Scientist: A tryptophan sits in a loop of our target, the DUF2513 domain-containing protein from Dialister invisus, and a 93-residue minibinder gathers several helices around it.

The target sequence: MKRDLDLLRNMLLKIEKLNSANTQITKESFSDLNSDIDLIYYHLQLLNDAGFIESSDISWKLSSNMLVKRLTFSGCEYLDLVRNQGIWENTKSKLIKIGGSASISIIKEVAESVVREGLKTFT

The starting binder: GPYERAVAKIREYFPEIVDDDDVDELTDLIKNAVIQANFDYDKTVDKALATLKDLGVDVDKIKKRLEKVVLAFFDIRKEQLGDDVKFKEPSNQ

Colleague: That is target Trp60, contacted by binder Tyr3, Ala6, Lys31, Phe73, Arg77 and Gln80. All structures here are modeled, so every effect on binding is a prediction, not a measurement. Each step alters the parent, the best design so far.

Scientist: The first substitution is F39M. Phe39, in a binder loop, grazes target Gln24 and Ile58. What happens?

Colleague: It is predicted to be strongly deleterious, with no reliable binding arrangement. Such light contacts don't explain that, though the rigid ring may support the loop.

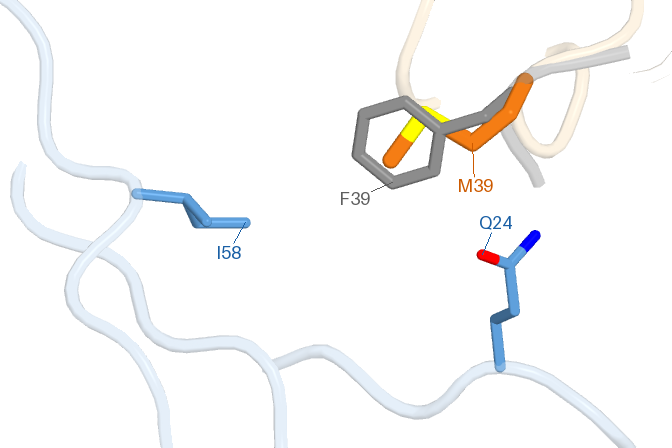
F39M beside target Gln24 and Ile58, with the old side chain gray, the new one orange and target residues blue. Only one of the repeated predictions is pictured each time, with dashes for its possible hydrogen bonds; the text follows the consensus of the predictions, so the two can differ.

Scientist: What about D84N? Binder loop residue Asp84 rests against target Ser56, hydrogen-bonds to it and forms a salt bridge with target Lys69.

Colleague: That is predicted to be deleterious, and the binder's placement becomes uncertain. Asparagine has a similar shape but no charge, suggesting that the salt bridge matters.

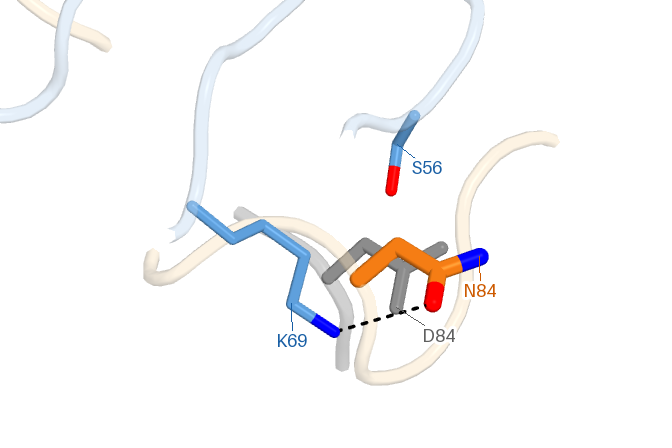
D84N with target Ser56 and Lys69.

Scientist: In binder helix 2, Lys31 lies against target Trp60 and Ser63, hydrogen-bonding to the serine. How does K31H fare?

Colleague: This step is predicted to be beneficial and becomes the parent. His31 keeps the Trp60 contact without the serine bond, while binder Arg77 gains a hydrogen bond to the backbone of target Ser59. A compact ring may suit the tryptophan better than a flexible chain.

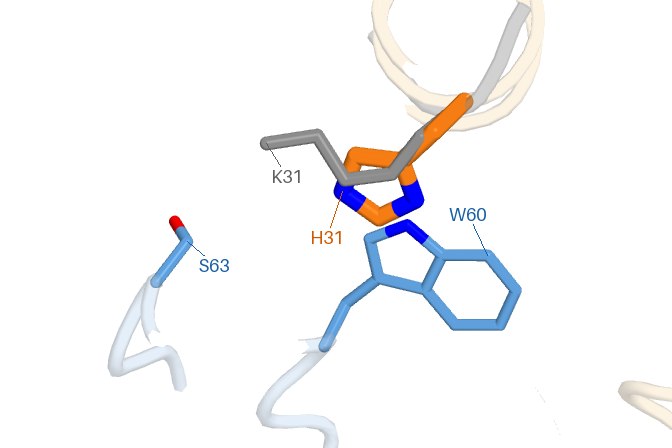
K31H with target Trp60 and Ser63.

Scientist: And H31L, replacing that histidine against target Trp60?

Colleague: Leucine is predicted to be deleterious, so histidine stays. It still meets Trp60, but Arg77's new bond disappears. Hydrophobic contact alone seems insufficient; histidine's flatness or polarity may count.

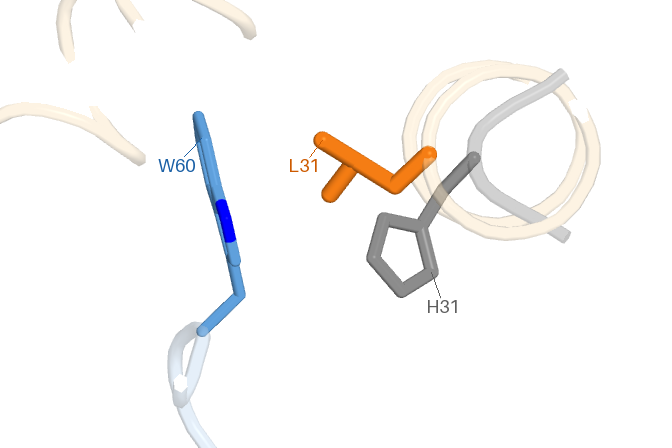
H31L with target Trp60.

Scientist: Thr51, in binder helix 3, has no consistent target contact. What does T51I do?

Colleague: The substitution is predicted to be neutral and isn't kept. Isoleucine doesn't engage the target either, which probably explains it.

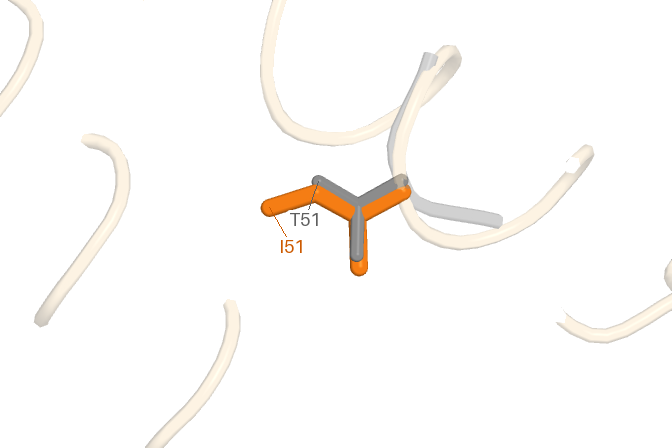
T51I, with no target residue near enough to draw.

Scientist: Then D24Q, in binder helix 2, where Asp24 just brushes target Lys61?

Colleague: It too is predicted to be neutral, and the parent stands. Glutamine makes no lasting contact, so that light touch apparently contributes little in this parent.

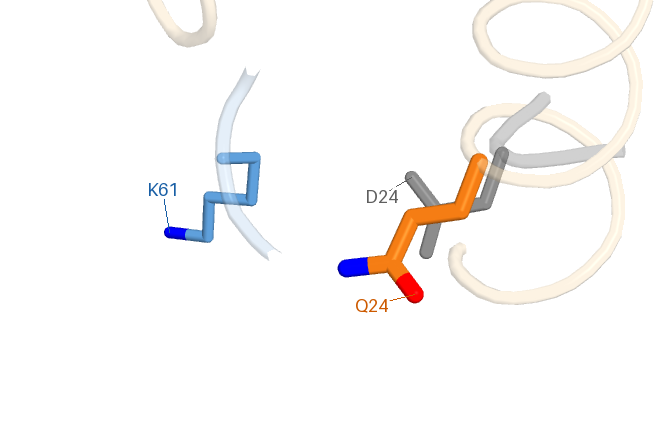
D24Q with target Lys61.

Scientist: I35G removes a side chain from binder helix 2 that presses on target Thr26 and Glu28. What follows?

Colleague: The removal is predicted to be beneficial and carries forward. Gly35 only skims those residues, but binder His31 and Asn38 gain hydrogen bonds to target Ser63 and Gln24, respectively, and binder Phe39 settles against target Ile58. Binder Arg77 loses its bond to target Ser59, and Asp84 its packing against target Ser56. Less bulk or more backbone freedom may let neighboring residues fit better.

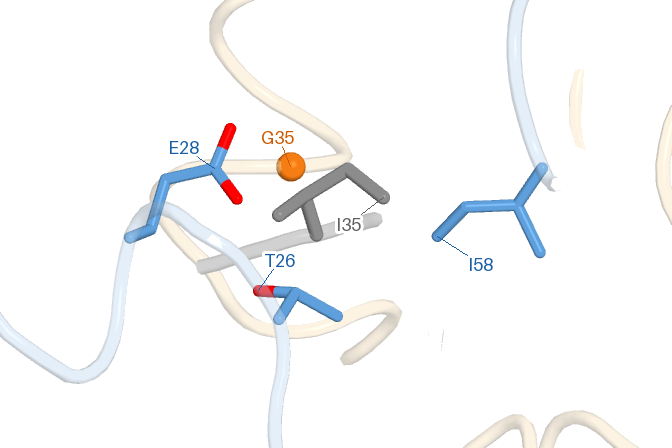
I35G with target Thr26, Glu28 and Ile58.

Scientist: On the same helix, Thr27 lightly touches target Trp60. How about T27I?

Colleague: This one is predicted to be deleterious. Ile27 finds no stable contact. Binder Asp24 and His31 gain contacts along the target loop, but binder Gln80 loses its hydrogen bond to the backbone of target Ser59. Perhaps the interface shifts without giving isoleucine a partner.

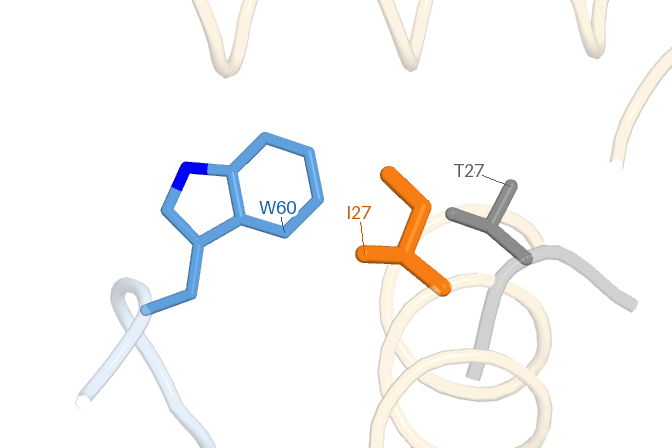
T27I with target Trp60.

Scientist: Now Y3I, Q80S and D84I together. Tyr3, in binder helix 1, leans on target Trp60 and Lys61. Gln80, in helix 4, bonds to the backbone of target Ser59, and Asp84 engages target Ser56 and Lys69. The result?

Colleague: The combination is predicted to be severely deleterious, leaving no convincing complex. Isoleucine cannot replace Asp84's polar interactions, a plausible cause, but the three effects can't be separated.

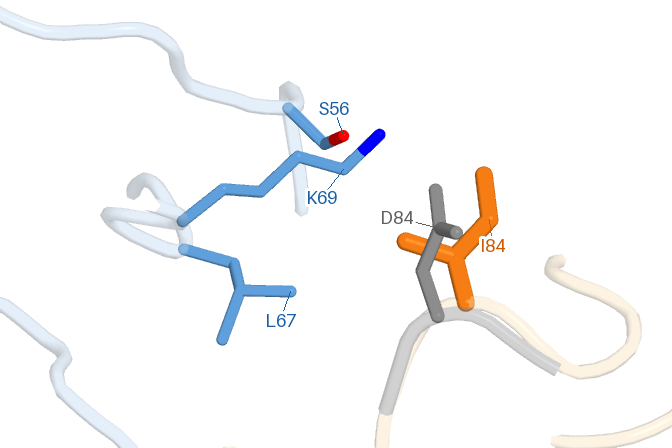
D84I, with the variant laid onto the earlier design's pose, near target Ser56, Leu67 and Lys69.

Scientist: Arg77, in binder helix 4, lies against target Trp60 and hydrogen-bonds to the backbone of target Ile58. What of R77L?

Colleague: It is predicted to be strongly deleterious, and no dependable pose emerges. Leucine's side chain cannot make that hydrogen bond, which this parent may need to hold the target loop.

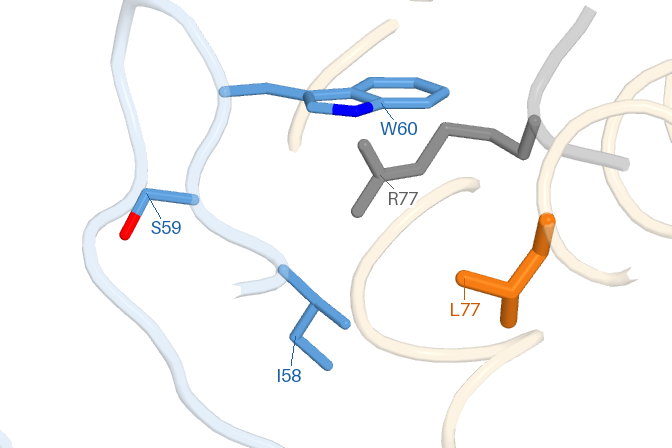
R77L with target Ile58, Ser59 and Trp60.

Scientist: And N38Y? Binder loop residue Asn38 nestles against target Gln24, hydrogen-bonding to its backbone and side chain.

Colleague: Tyrosine there is predicted to be highly deleterious, with the docking left unresolved. Its large ring probably cannot reproduce the short amide's bonding geometry.

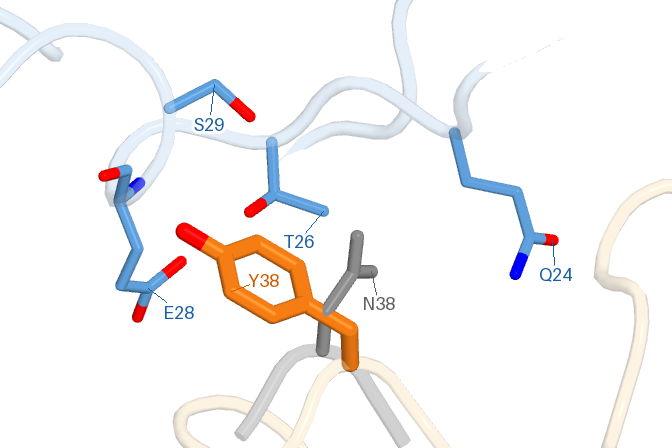
N38Y with target Gln24, Thr26, Glu28 and Ser29.

Scientist: Take Y3F, F39L and R77Y. Tyr3 contacts target Trp60 and Lys61, Phe39 contacts target Ile58, and Arg77 spans target Ile58 and Trp60. How does that go?

Colleague: As a set, it is predicted to be strongly deleterious, again without a trustworthy pose. Losing a hydroxyl, an aromatic ring or arginine's backbone bond could each contribute.

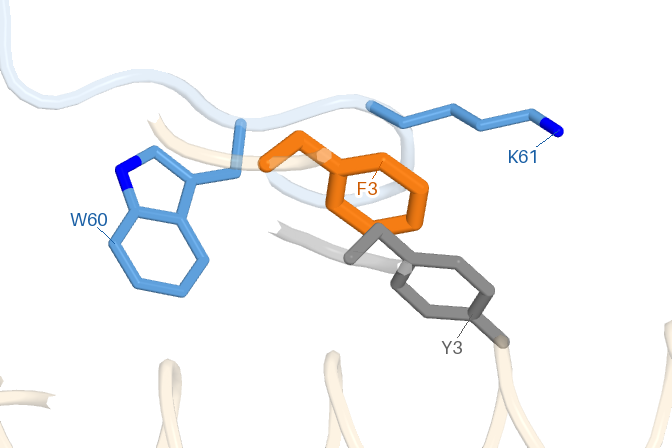
Y3F with target Trp60 and Lys61.

Scientist: What about L81I, D84E and K86E? Leu81, in binder helix 4, sits against target Ile58. In the following loop, Asp84 holds target Ser56 and Lys69, and Lys86's backbone bonds to target Gln24.

Colleague: This step is predicted to be deleterious. The new residues keep those interactions, and Glu84 adds packing against target Ser56, but binder Phe73 loses its packing with target Trp60. Altered side-chain shapes may nudge helix 4, though no single substitution can be blamed.

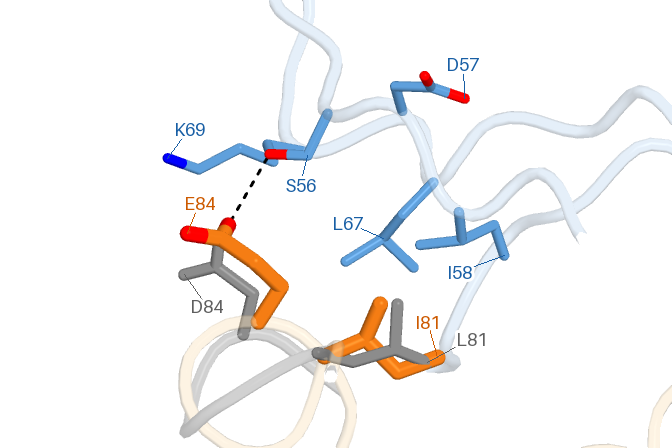
D84E and L81I with target Ser56, Asp57, Ile58, Leu67 and Lys69.

Scientist: Next are P2Q, G35N and R77W. Pro2, in binder helix 1, grazes target Trp60, Gly35 skims target Thr26 and Glu28, and Arg77 holds target Ile58 and Trp60. What changes?

Colleague: The trio is predicted to be severely deleterious. Gln2 and Asn35 make only glancing contacts, and Trp77 meets target Ile58 and Trp60 without the backbone bond. Binder Asp24 gains a salt bridge to target Lys61, and binder Thr27 closes on Trp60, but Phe39's packing and Gln80's bond to target Ser59 go. Extra bulk at binder position 35 or 77 might be responsible.

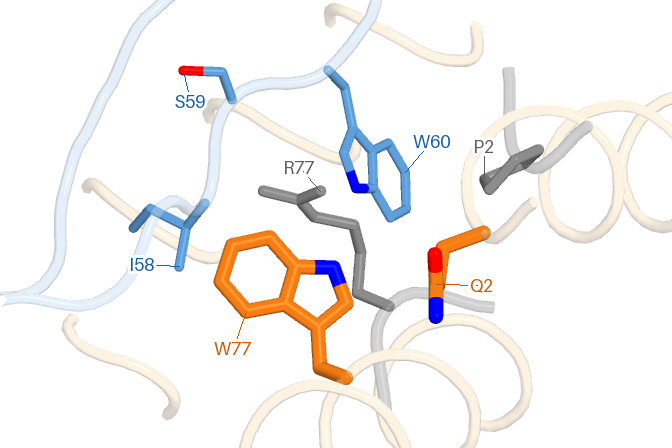
R77W and P2Q with target Ile58, Ser59 and Trp60.

Scientist: And T27I, D28S and R77L? Thr27 brushes target Trp60, its helix neighbor Asp28 has no regular target contact, and Arg77 again holds target Ile58 and Trp60.

Colleague: This combination is predicted to be beneficial and becomes the parent. Ile27 and Leu77 both lie against target Trp60, while Ser28 touches target Leu62 and hydrogen-bonds to its backbone. Binder Asp24 now meets target Lys61 and Leu62, forming a salt bridge with the lysine. Phe39's packing and the bonds from binder positions 77 and 80 to the target backbone are lost.

T27I and R77L are each predicted to be deleterious alone, so context matters. Ser28 may supply a replacement anchor on the loop, letting both hydrophobic side chains fit, but no step isolates D28S.

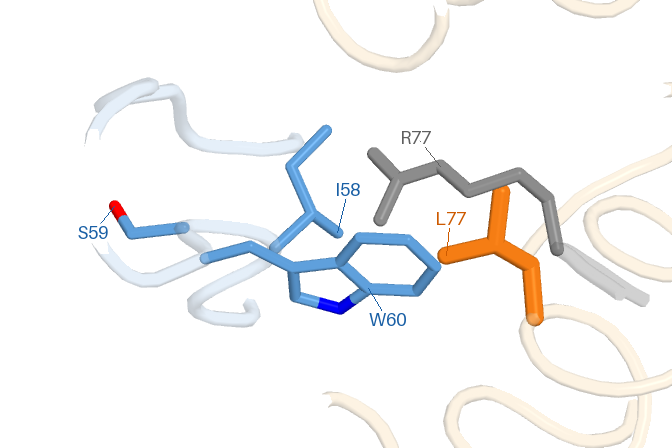
R77L with target Ile58, Ser59 and Trp60.

Scientist: Consider D24W, S28R and H31L, all in binder helix 2. Asp24 engages target Lys61 and Leu62, and Ser28 bonds to that leucine. His31 now lies along target Ser59, Trp60 and Ser63, bonding to Ser63 and the backbone of target Ile58. What happens?

Colleague: Replacing all three is predicted to be strongly deleterious, and no clear binding mode remains. The substitutions probably disrupt the polar network while crowding the target loop.

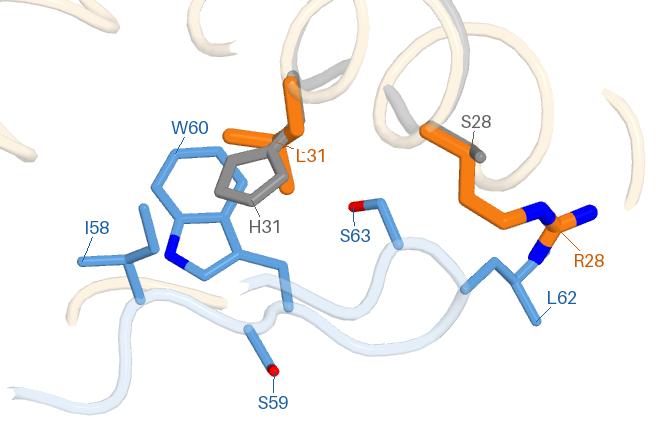
H31L and S28R, with the variant laid onto the earlier design's pose, near target Ile58, Ser59, Trp60, Leu62 and Ser63.

Scientist: Which design is best overall?

Colleague: The one carrying T27I, D28S, K31H, I35G and R77L. It is predicted to be far better than the start, with a confidently modeled interface.

Its sequence: GPYERAVAKIREYFPEIVDDDDVDELISLIHNAVGQANFDYDKTVDKALATLKDLGVDVDKIKKRLEKVVLAFFDILKEQLGDDVKFKEPSNQ

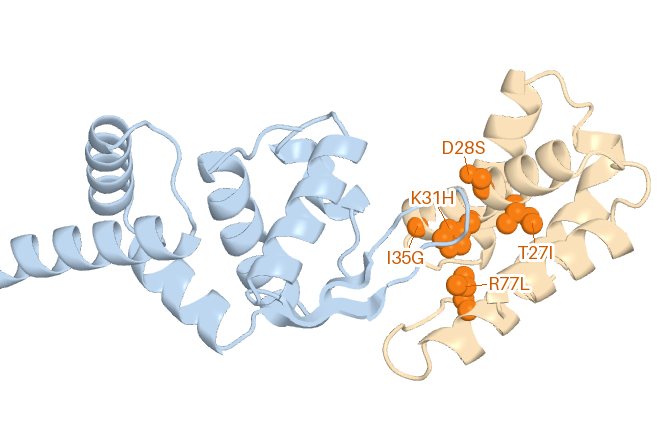
The final complex, with the target pale blue, the binder pale orange and side chains that differ from the start as orange spheres.

Scientist: So what does this target want from a binder?

Colleague: The predictions favor surrounding target Trp60 with nonpolar and aromatic surfaces, here binder Pro2, Tyr3, Ala6, Ile27, His31, Phe73, Ile76 and Leu77, with Leu81 covering target Ile58. They also favor compact polar anchors: Ser28 and His31 on the target loop's backbone, Asn38 on target Gln24, and acidic Asp24 and Asp84 facing target Lys61 and Lys69. Glycine is preferred to isoleucine at binder position 35, and phenylalanine to methionine at 39, despite its light contacts.

They disfavor removing the binder's charge at 84, a bulky ring at 38 and leucine at 31. Giving up Arg77's backbone bond is favored only in the design that combines Leu77 with Ile27 and Ser28, so hydrophobic packing around the tryptophan appears to work best when the loop is also held by hydrogen bonds.